Client: The ribosome maturation factor RimP has a lone cysteine in the sequence below, on a helix beside a strand. What does a minibinder need to fit that site?

Target: MLKEKVEKLAEKVFRENNSLFLISLEVNSGNHIKIVMDGDEGVSVNDCITVSRAIEHNLDRDEEDFSLEVTSAGVSEPLVMPRQYKKNIGRRLKVKTENAKFEGTLLEADDNEIKLSWKAREPKPVGKGKITVEKEVVLPYSEIVEAKVKITF

Starting binder: MARRRFRVGEDYNQSIIVSVIRKGDVTYVVFRVETADGEELAVFELPLDVDPEERELAYEERREEILASLSDDIRELFEEQVEEWLRQ

Structure prediction before any mutation:
């Protein structure tokens, strides 16, 4: 009903504005519509207005009253799509899987998996002391429970 | 000249979340300033669909408060985007 109409309108506007993409779309029982989006180069004020108008102007308030919120994704929110990882290549991530936690630089991200890299201090193979070694892990998105960009000062 | 957009996930101590919120007949542009951990530091709302002069006055009334809540890293970007939009 209202949600299906909004979904079709959202699909159209994101197709027409292909640097933007949908993160979530919710319609509650009070006809409150919330759209969260992200963008390959971020989300501007004008992007939010464009998406909001494309949806609002194509809905009929005489049939159903509604409220509409179109919002950019926050930096503190977990990454939920491969496209969000791709825009964050070179950034430091904190990534949780069922069995482990990783913190490292995002080196690669494709449609199926990511590669993280970090440095660790390990005992020398011969002799006393430690050396710094570079470590890597490859994680399919299916193994990731939660991933966030770590902002460094 | 190309505009610089707000960027989620850049190396800032803070982020700015932009929303357009329609409630009944009134639409607002809403700016939320958050810490890196998602704590809300400030919110301000500007009515959309009013005369440009009215939008500018609403922003100027709160401008110093808003800019004081922003880190140095994002203040310049924020003001460029808001002022460019306000002049439309």
């Amino acid at each position: 009903m209202l949600k299906e109409k909004v979904e079709k309108l959202a699909e159209k506007v994101f197709r027409e504005n292909n640097s933007l993409f949908l993160i979530s779309l919710e319609v509650n029982s009070g006809n409150h519509i919330k759209i969260v989006m992200d963008g390959d180069e971020g989300v501007s004020v004008n992007d939010c207005i464009t998406v909001s108008r494309a949806i609002e102007h194509n809905l009929d308030r005489d049939e159903e009253d509604f409220s509409l919120e179109v919002t950019s994704a926050g930096v503190s929110e977990p990454l939920v799509m491969p496209r969000q990882y791709k825009k964050n290549i070179g950034r430091r991530l904190k990534v949780k899987t069922e069995n482990a936690k990783f913190e490292g630089t995002l080196l690669e991200a494709d449609d199926n998996e990511i590669k993280l890299s970090w440095k660790a201090r390990e005992p020398k193979p011969v002799g006393k002391g430690k050396i710094t070694v570079e470590k890597e892990v490859v994680l399919p998105y299916s193994e990731i429970v939660e991933a966030k960009v770590k902002i460094t000062f | 000249m190309a505009r610089r957009r707000f960027r989620v996930g850049e190396d800032y101590n803070q982020s700015i979340i932009v929303s357009v919120i329609r409630k009944g007949d009134v639409t607002y542009v809403v700016f939320r300033v958050e810490t890196a951990d998602g704590e809300e530091l400030a919110v301000f709302e500007l009515p959309l669909d009013v005369d440009p002069e009215e939008r500018e006055l609403a922003y100027e009334e709160r401008r110093e408060e808003i800019l004081a809540s922003l880190s140095d890293d994002i203040r310049e970007l924020f003001e460029e985007q808001v002022e460019e939009w306000l002049r439309q």

Consultant: Every structure and binding outcome here is computed, not measured. The binder's first strand pairs with the target through backbone hydrogen bonds to Leu68, Val70 and Ser72. Binder Val18 and Val20 meet the cysteine, Cys48, while binder Arg22 and Asp49 form salt bridges with target Glu56 and Arg53, respectively.

Client: Take the binder swaps Arg7His + Ile21Tyr + Thr27Lys. Arg7 has no stable contact, Ile21 rests on target Glu69, and Thr27 grazes target Glu56.

Consultant: Predicted affinity is far lower, so the starting design remains the current lead. The mutant cannot be placed reliably on the target, leaving no contacts to show which swap is responsible.

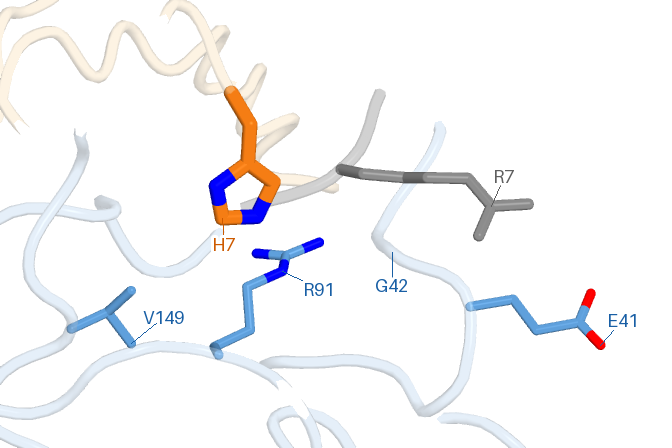
Arg7His overlaid on the earlier pose near target Glu41 and Arg91, with the old side chain gray, the new one orange and target residues blue. The close-ups each come from a single predicted structure, whose polar contacts are dashed; the discussion ignores those that don't recur across predictions.

Client: What about Arg3Thr + Glu10Arg? Both are loop positions: Arg3 brushes target Ser44, and Glu10 has no regular partner.

Consultant: A large predicted loss, with no dependable binding arrangement. The sparse original contacts do not explain it.

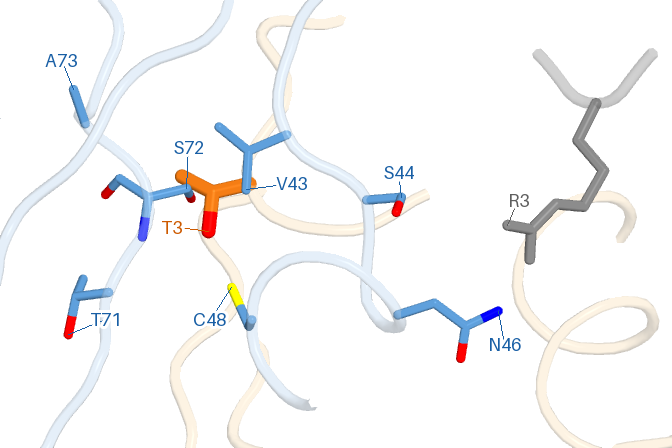
Arg3Thr overlaid on the earlier pose, near target Ser44 and Asn46.

Client: And Arg5Tyr + Asp37Ser, also in loops? Arg5 makes no lasting contact, and Asp37 just reaches target Ser76.

Consultant: Predicted affinity is essentially unchanged, and neither swap is kept. The tyrosine skims target Val75 and Arg91, and the serine skims Ser76, probably too lightly to matter.

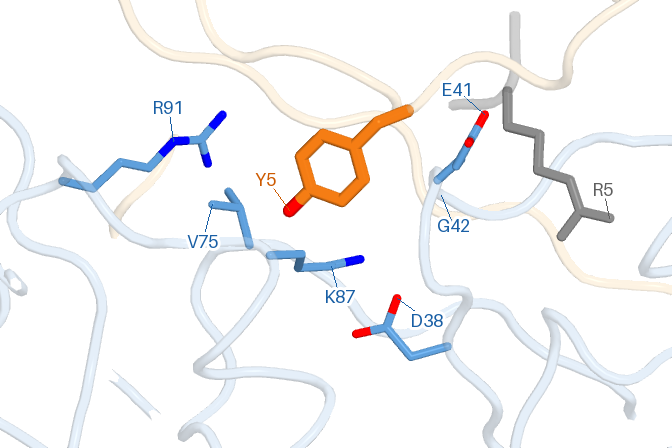
Arg5Tyr near target Val75 and Arg91, with the old binder overlaid on the new pose.

Client: How does Glu10Pro + Trp85Phe fare? Glu10 is unengaged, while Trp85, on the second helix, covers target Val45 and Ile49.

Consultant: This pair is expected to enhance affinity, and the mutant becomes the current lead. Pro10 lies against target Arg91, Val149 and Ile151. Phe85 hardly reaches target Val45, but binder Gln81 now meets Ser44 and Val45, and binder Arg5 meets target Glu41. Proline may stiffen the loop while adding nonpolar contact, though the two swaps cannot be credited separately.

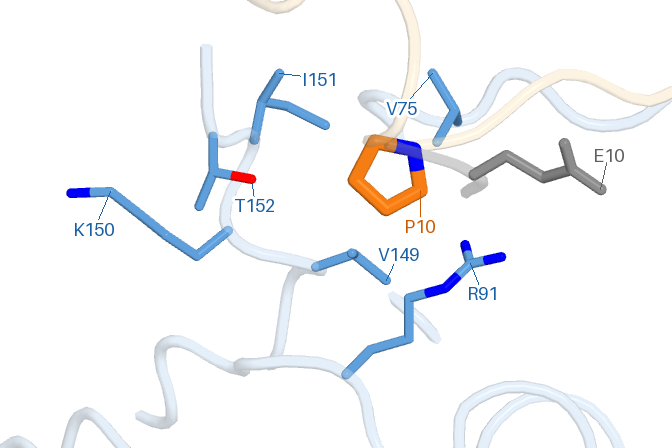
Glu10Pro beside target Arg91, Val149 and Ile151.

Client: Consider Asp11Tyr + Asp37Val + Glu84Tyr. Asp11 has no stable partner, Asp37 grazes target Ser76, and helical Glu84 hydrogen-bonds to the backbone of target Asn46.

Consultant: They are predicted to weaken binding greatly and are dropped. No reliable pose emerges. A bulky ring may disrupt the Glu84 hydrogen bond, but three acidic side chains disappear together, so the cause is uncertain.

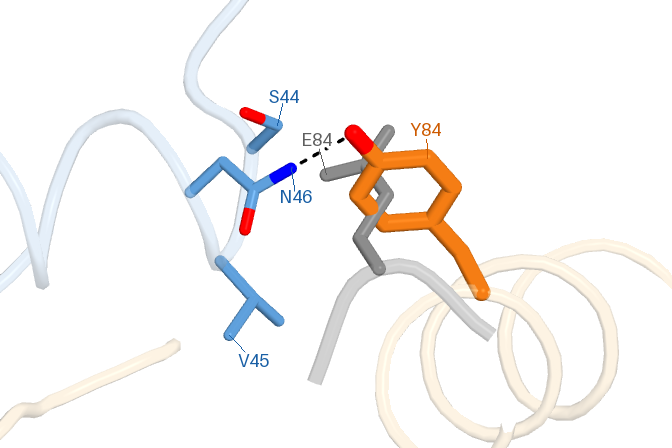
Glu84Tyr with target Ser44, Val45 and Asn46.

Client: What of Ile21Tyr + Phe85Ile? Ile21 lies against target Glu69, and Phe85 brushes target Val45.

Consultant: Predicted affinity is lower, so the current lead stands. Tyr21 still meets Glu69, Ile85 settles against Val45, and binder Arg32 gains a salt bridge to Glu69. However, binder Gln88 loses target Ile49 and Arg53, which may outweigh those additions.

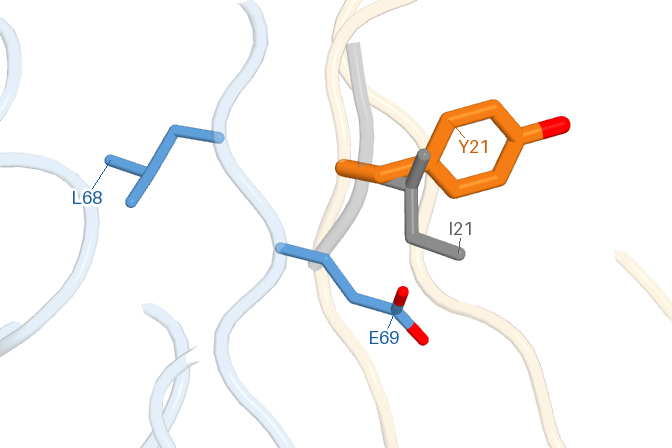
Ile21Tyr beside target Leu68 and Glu69.

Client: And Ser19Ala + Leu48Phe + Gln81Tyr? Ser19 hydrogen-bonds to target Thr71, and loop residue Leu48 touches target Ile49. Gln81 lies over target Ser44 and Val45, bonding to the latter's backbone.

Consultant: The predicted loss is large, and nothing carries forward. Ala19 stays against Thr71, Phe48 reaches target Ile49 and Arg53, and Tyr81 touches Val45. Both hydrogen bonds vanish, though, as does one from binder Gln88 to Arg53. Nonpolar contact seems a poor replacement for these polar links.

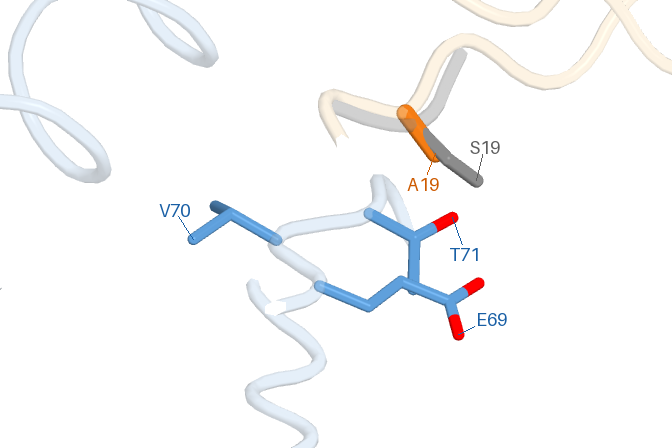
Ser19Ala with target Glu69, Val70 and Thr71.

Client: What happens with Arg5Met + Val20Pro? Arg5 touches target Glu41 and pairs with Asp47. Val20 nestles among target Cys48, Ile49 and Ser52, its backbone bonded to Val70.

Consultant: That is expected to reduce affinity sharply, and the mutant is set aside without a credible pose. Proline lacks the amide hydrogen used in strand pairing, a plausible cause, although the arginine's charge is lost too.

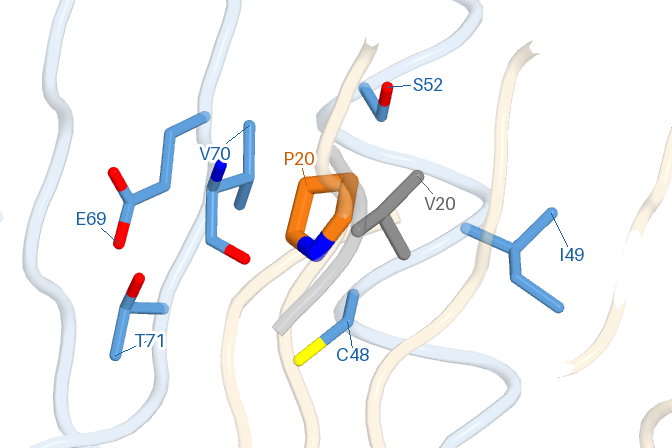
Val20Pro overlaid on the earlier pose, with target Cys48, Ile49, Ser52 and Val70.

Client: How about Val18His + Ser19Lys, on the same strand? Val18 touches target Val45 and Cys48 and pairs with Ser72; Ser19 bonds to target Thr71.

Consultant: Predicted affinity holds about level, so the current lead stays. His18 keeps the pairing and bonds to the backbone of target Val43, but leaves Cys48. Lys19 trades the Thr71 hydrogen bond for a salt bridge with target Glu69. These exchanges may cancel out.

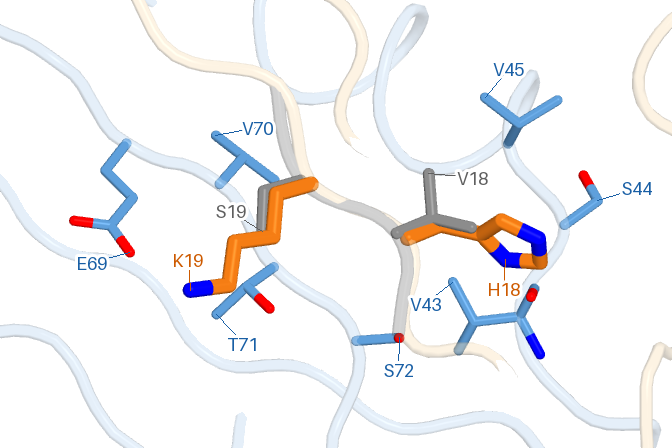
Val18His + Ser19Lys with target Val43, Glu69, Thr71 and Ser72.

Client: Take Ser15Ala + Ser19Thr + Thr27Ile, all in strands. Ser15 meets target Val75, Ser19 has its bond to target Thr71, and Thr27 now lacks a consistent contact.

Consultant: No real change is predicted, and the swaps are not adopted. Thr19 preserves the hydroxyl and its bond, and Ile27 reaches target Glu56. Possibly offsetting that, Ala15 only skims Val75, and binder Asp49 loses its salt bridge to target Arg53.

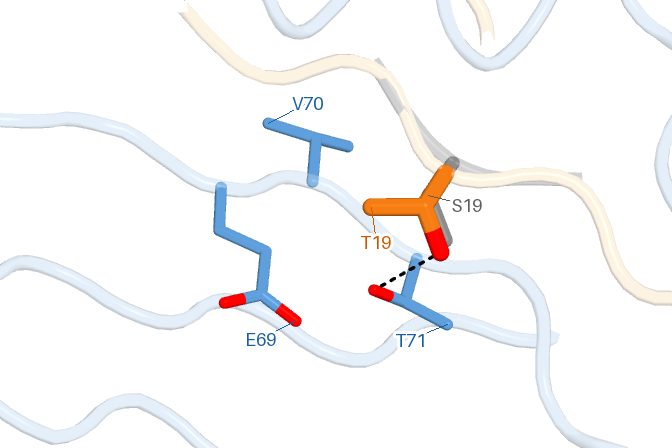
Ser19Thr beside target Glu69 and Thr71.

Client: And Asp11Glu + Val20Ala + Gln81Arg? Asp11 is unengaged, Val20 sits against target Cys48, Ile49 and Ser52, and Gln81 contacts target Ser44 and Val45.

Consultant: Predicted affinity falls steeply, leaving the current lead in place. The binder shifts. Ala20 keeps its backbone pairing but reaches only Cys48 of those three, and Arg81 touches Val45 without the hydrogen bond. An underfilled hydrophobic patch and the missing bond could both contribute.

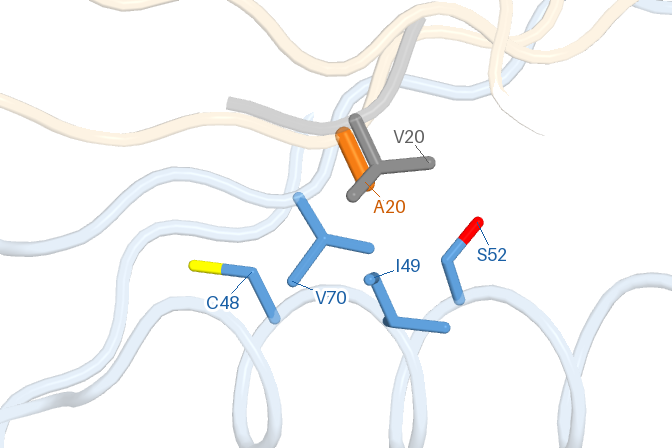
Val20Ala with target Cys48, Ile49 and Ser52.

Client: What about Arg5Gln + Val20His + Phe85Trp? Arg5 engages target Glu41 and Asp47, Val20 occupies that same patch, and Phe85 grazes target Val45.

Consultant: Binding is predicted to weaken severely, so these are discarded. No trustworthy pose is found. The starting design accommodates Trp85, so suspicion falls more on the other swaps, especially a larger, polar histidine in valine's place.

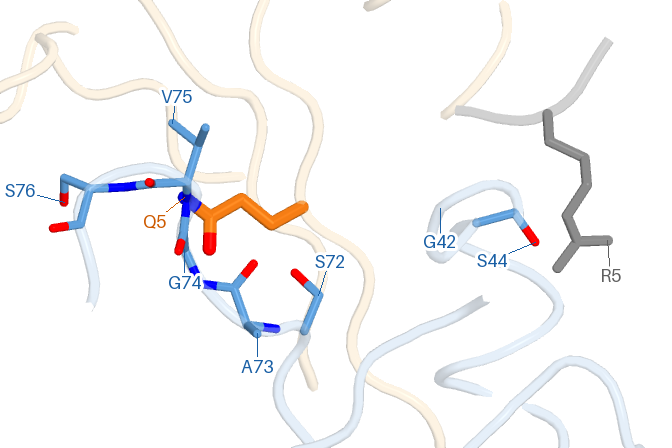
Arg5Gln overlaid on the earlier pose, near target Gly42, Ser44 and Val75.

Client: How does Phe6His + Arg7Pro + Arg87Pro compare? Phe6 touches target Ser44, Arg7 sits near the similarly charged target Arg91, and helical Arg87 has no regular partner.

Consultant: It brings a large predicted loss and is not kept. None of the new residues holds a contact, and the binder moves, its Tyr12 gaining target Ile151 and Phe153 while its Val8 leaves target Val75. The prolines may distort the loop and the helix end.

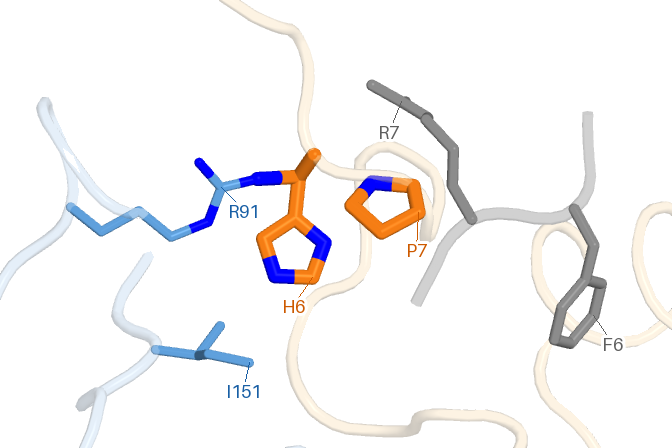
Phe6His + Arg7Pro with target Arg91 and Ile151, the old binder overlaid on the new pose.

Client: Consider Asn13Pro + Ile17Val + Ala36Glu. In the loops, Asn13 touches target Phe153, and Ala36 touches target Ile151 and Phe153. Strand residue Ile17 rests on target Gly74.

Consultant: Predicted affinity is higher, and all three enter the current lead. In a shifted pose, Pro13 lies against Ile151 and Phe153, while Glu36 forms a salt bridge with target Lys150 and bonds to the Ile151 backbone. Val17 makes only glancing contacts, and binder Pro10 leaves target Arg91. A better fit to the target's tail probably explains the gain, though no swap is isolated.

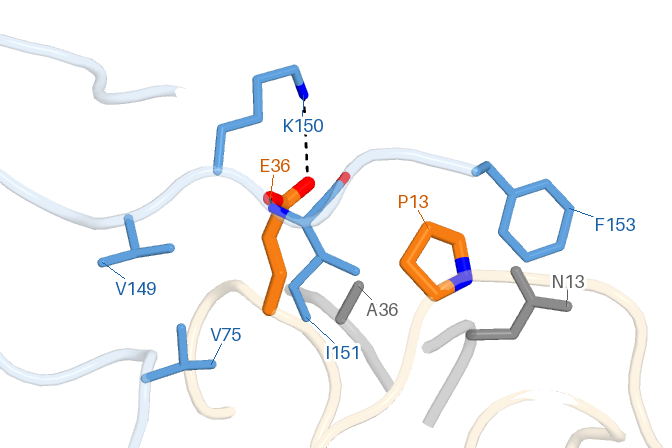
Ala36Glu + Asn13Pro with target Lys150, Ile151 and Phe153.

Client: And Arg5Gly + Ala42Leu + Leu48Val? Arg5 now has no stable contact, nor does Ala42 on the third strand. Leu48 leans on target Ile49.

Consultant: These are expected to reduce affinity substantially and are left behind. Val48 loses Ile49 and merely brushes target Arg53, while binder Gln81 lets go of target Ser44 and Val45. Valine may be too short here, although the other swaps could act through the binder's fold.

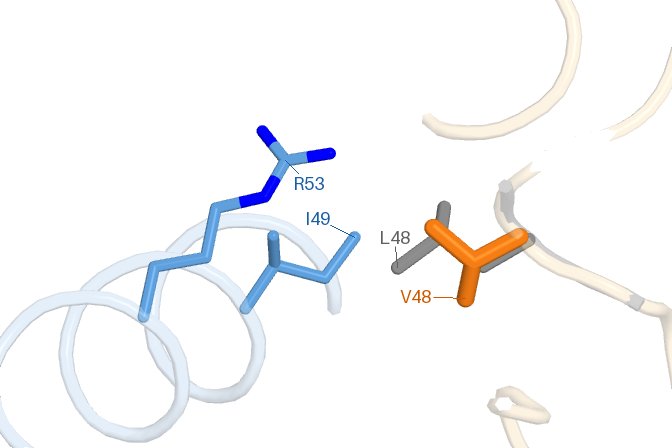
Leu48Val beside target Ile49 and Arg53.

Client: What of Glu34Asn + Asp73Glu + Glu84Gln? Glu34, on the second strand, bonds to target Ser76. On the helix, Asp73 grazes target Phe153, and Glu84 bonds to target Ser44 and the backbone of Val45 and Asn46.

Consultant: Predicted affinity is much the same, so the current lead is retained. Gln84 still bonds to Ser44 and Asn46, suggesting that hydrogen bonding matters more than charge there. Asn34 loses the Ser76 bond, perhaps balanced by Glu73 settling against Phe153.

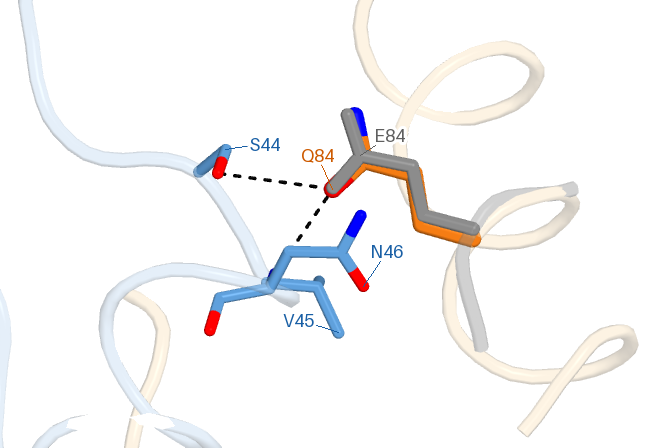
Glu84Gln with target Ser44, Val45 and Asn46.

Client: How about Glu34Ala + Gln88Ser? Glu34 has that bond to target Ser76, and terminal Gln88 bonds to target Asn46 and touches Ile49.

Consultant: Predicted affinity is much lower, and neither is kept. Ala34 has no lasting contact, and Ser88 scarcely reaches Asn46. The pose shifts, loosening contacts with target Val75 and Ile151. Since the Asn34 mutant loses the Ser76 bond at no net predicted cost, shortening Gln88 may matter more, but that remains an inference.

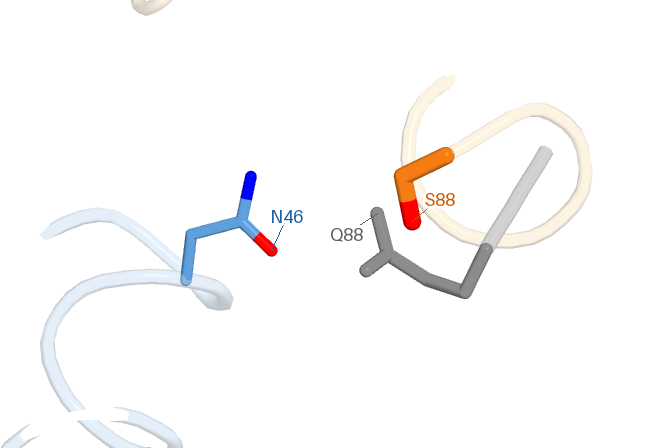
Gln88Ser near target Asn46, with the old binder overlaid on the new pose.

Client: Which design comes out best overall?

Consultant: The one carrying Glu10Pro + Asn13Pro + Ile17Val + Ala36Glu + Trp85Phe. Its predicted affinity is far higher than the starting design's, and its interface is modelled with confidence.

Final binder: MARRRFRVGPDYPQSIVVSVIRKGDVTYVVFRVETEDGEELAVFELPLDVDPEERELAYEERREEILASLSDDIRELFEEQVEEFLRQ

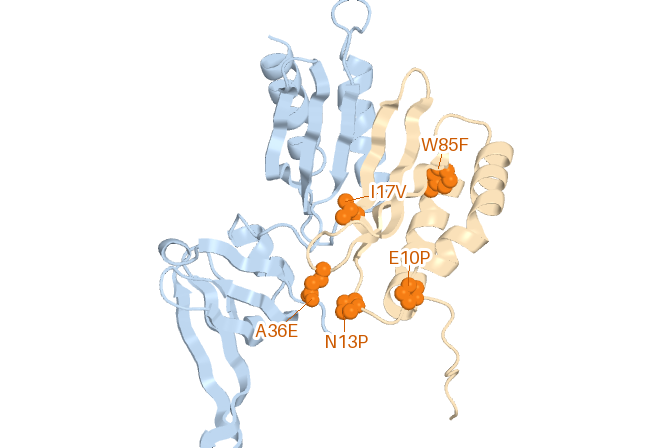
The whole final complex, with the target pale blue, the binder pale orange and side chains that differ from the start as orange spheres.

Client: So what does this target want from a binder?

Consultant: The predictions favor a strand paired along target Leu68 to Ser72, with a compact hydrophobic side chain like Val20 against target Cys48 and Ile49. Binder Val18, Val29, Phe31 and Leu48 extend that cover over target Val45 and Ile49. Positions 18 and 19 appear more tolerant when replacements supply polar contacts.

Around this core, they favor long hydrogen-bonding side chains at binder positions 81, 84 and 88, facing target Ser44 to Asn46. At the target's tail, they favor proline at binder position 13 against Ile151 and Phe153, together with glutamate at 36 opposite Lys150.

They disfavor proline, histidine or alanine at binder position 20, tyrosine or arginine at 81, tyrosine at 21 or 84, and shorter side chains at 48 and 88. Each of those warnings comes from combined swaps, so the safest guide is the overall pattern: preserve the strand pairing, keep the hydrophobic patch filled, and maintain the hydrogen bonds around it.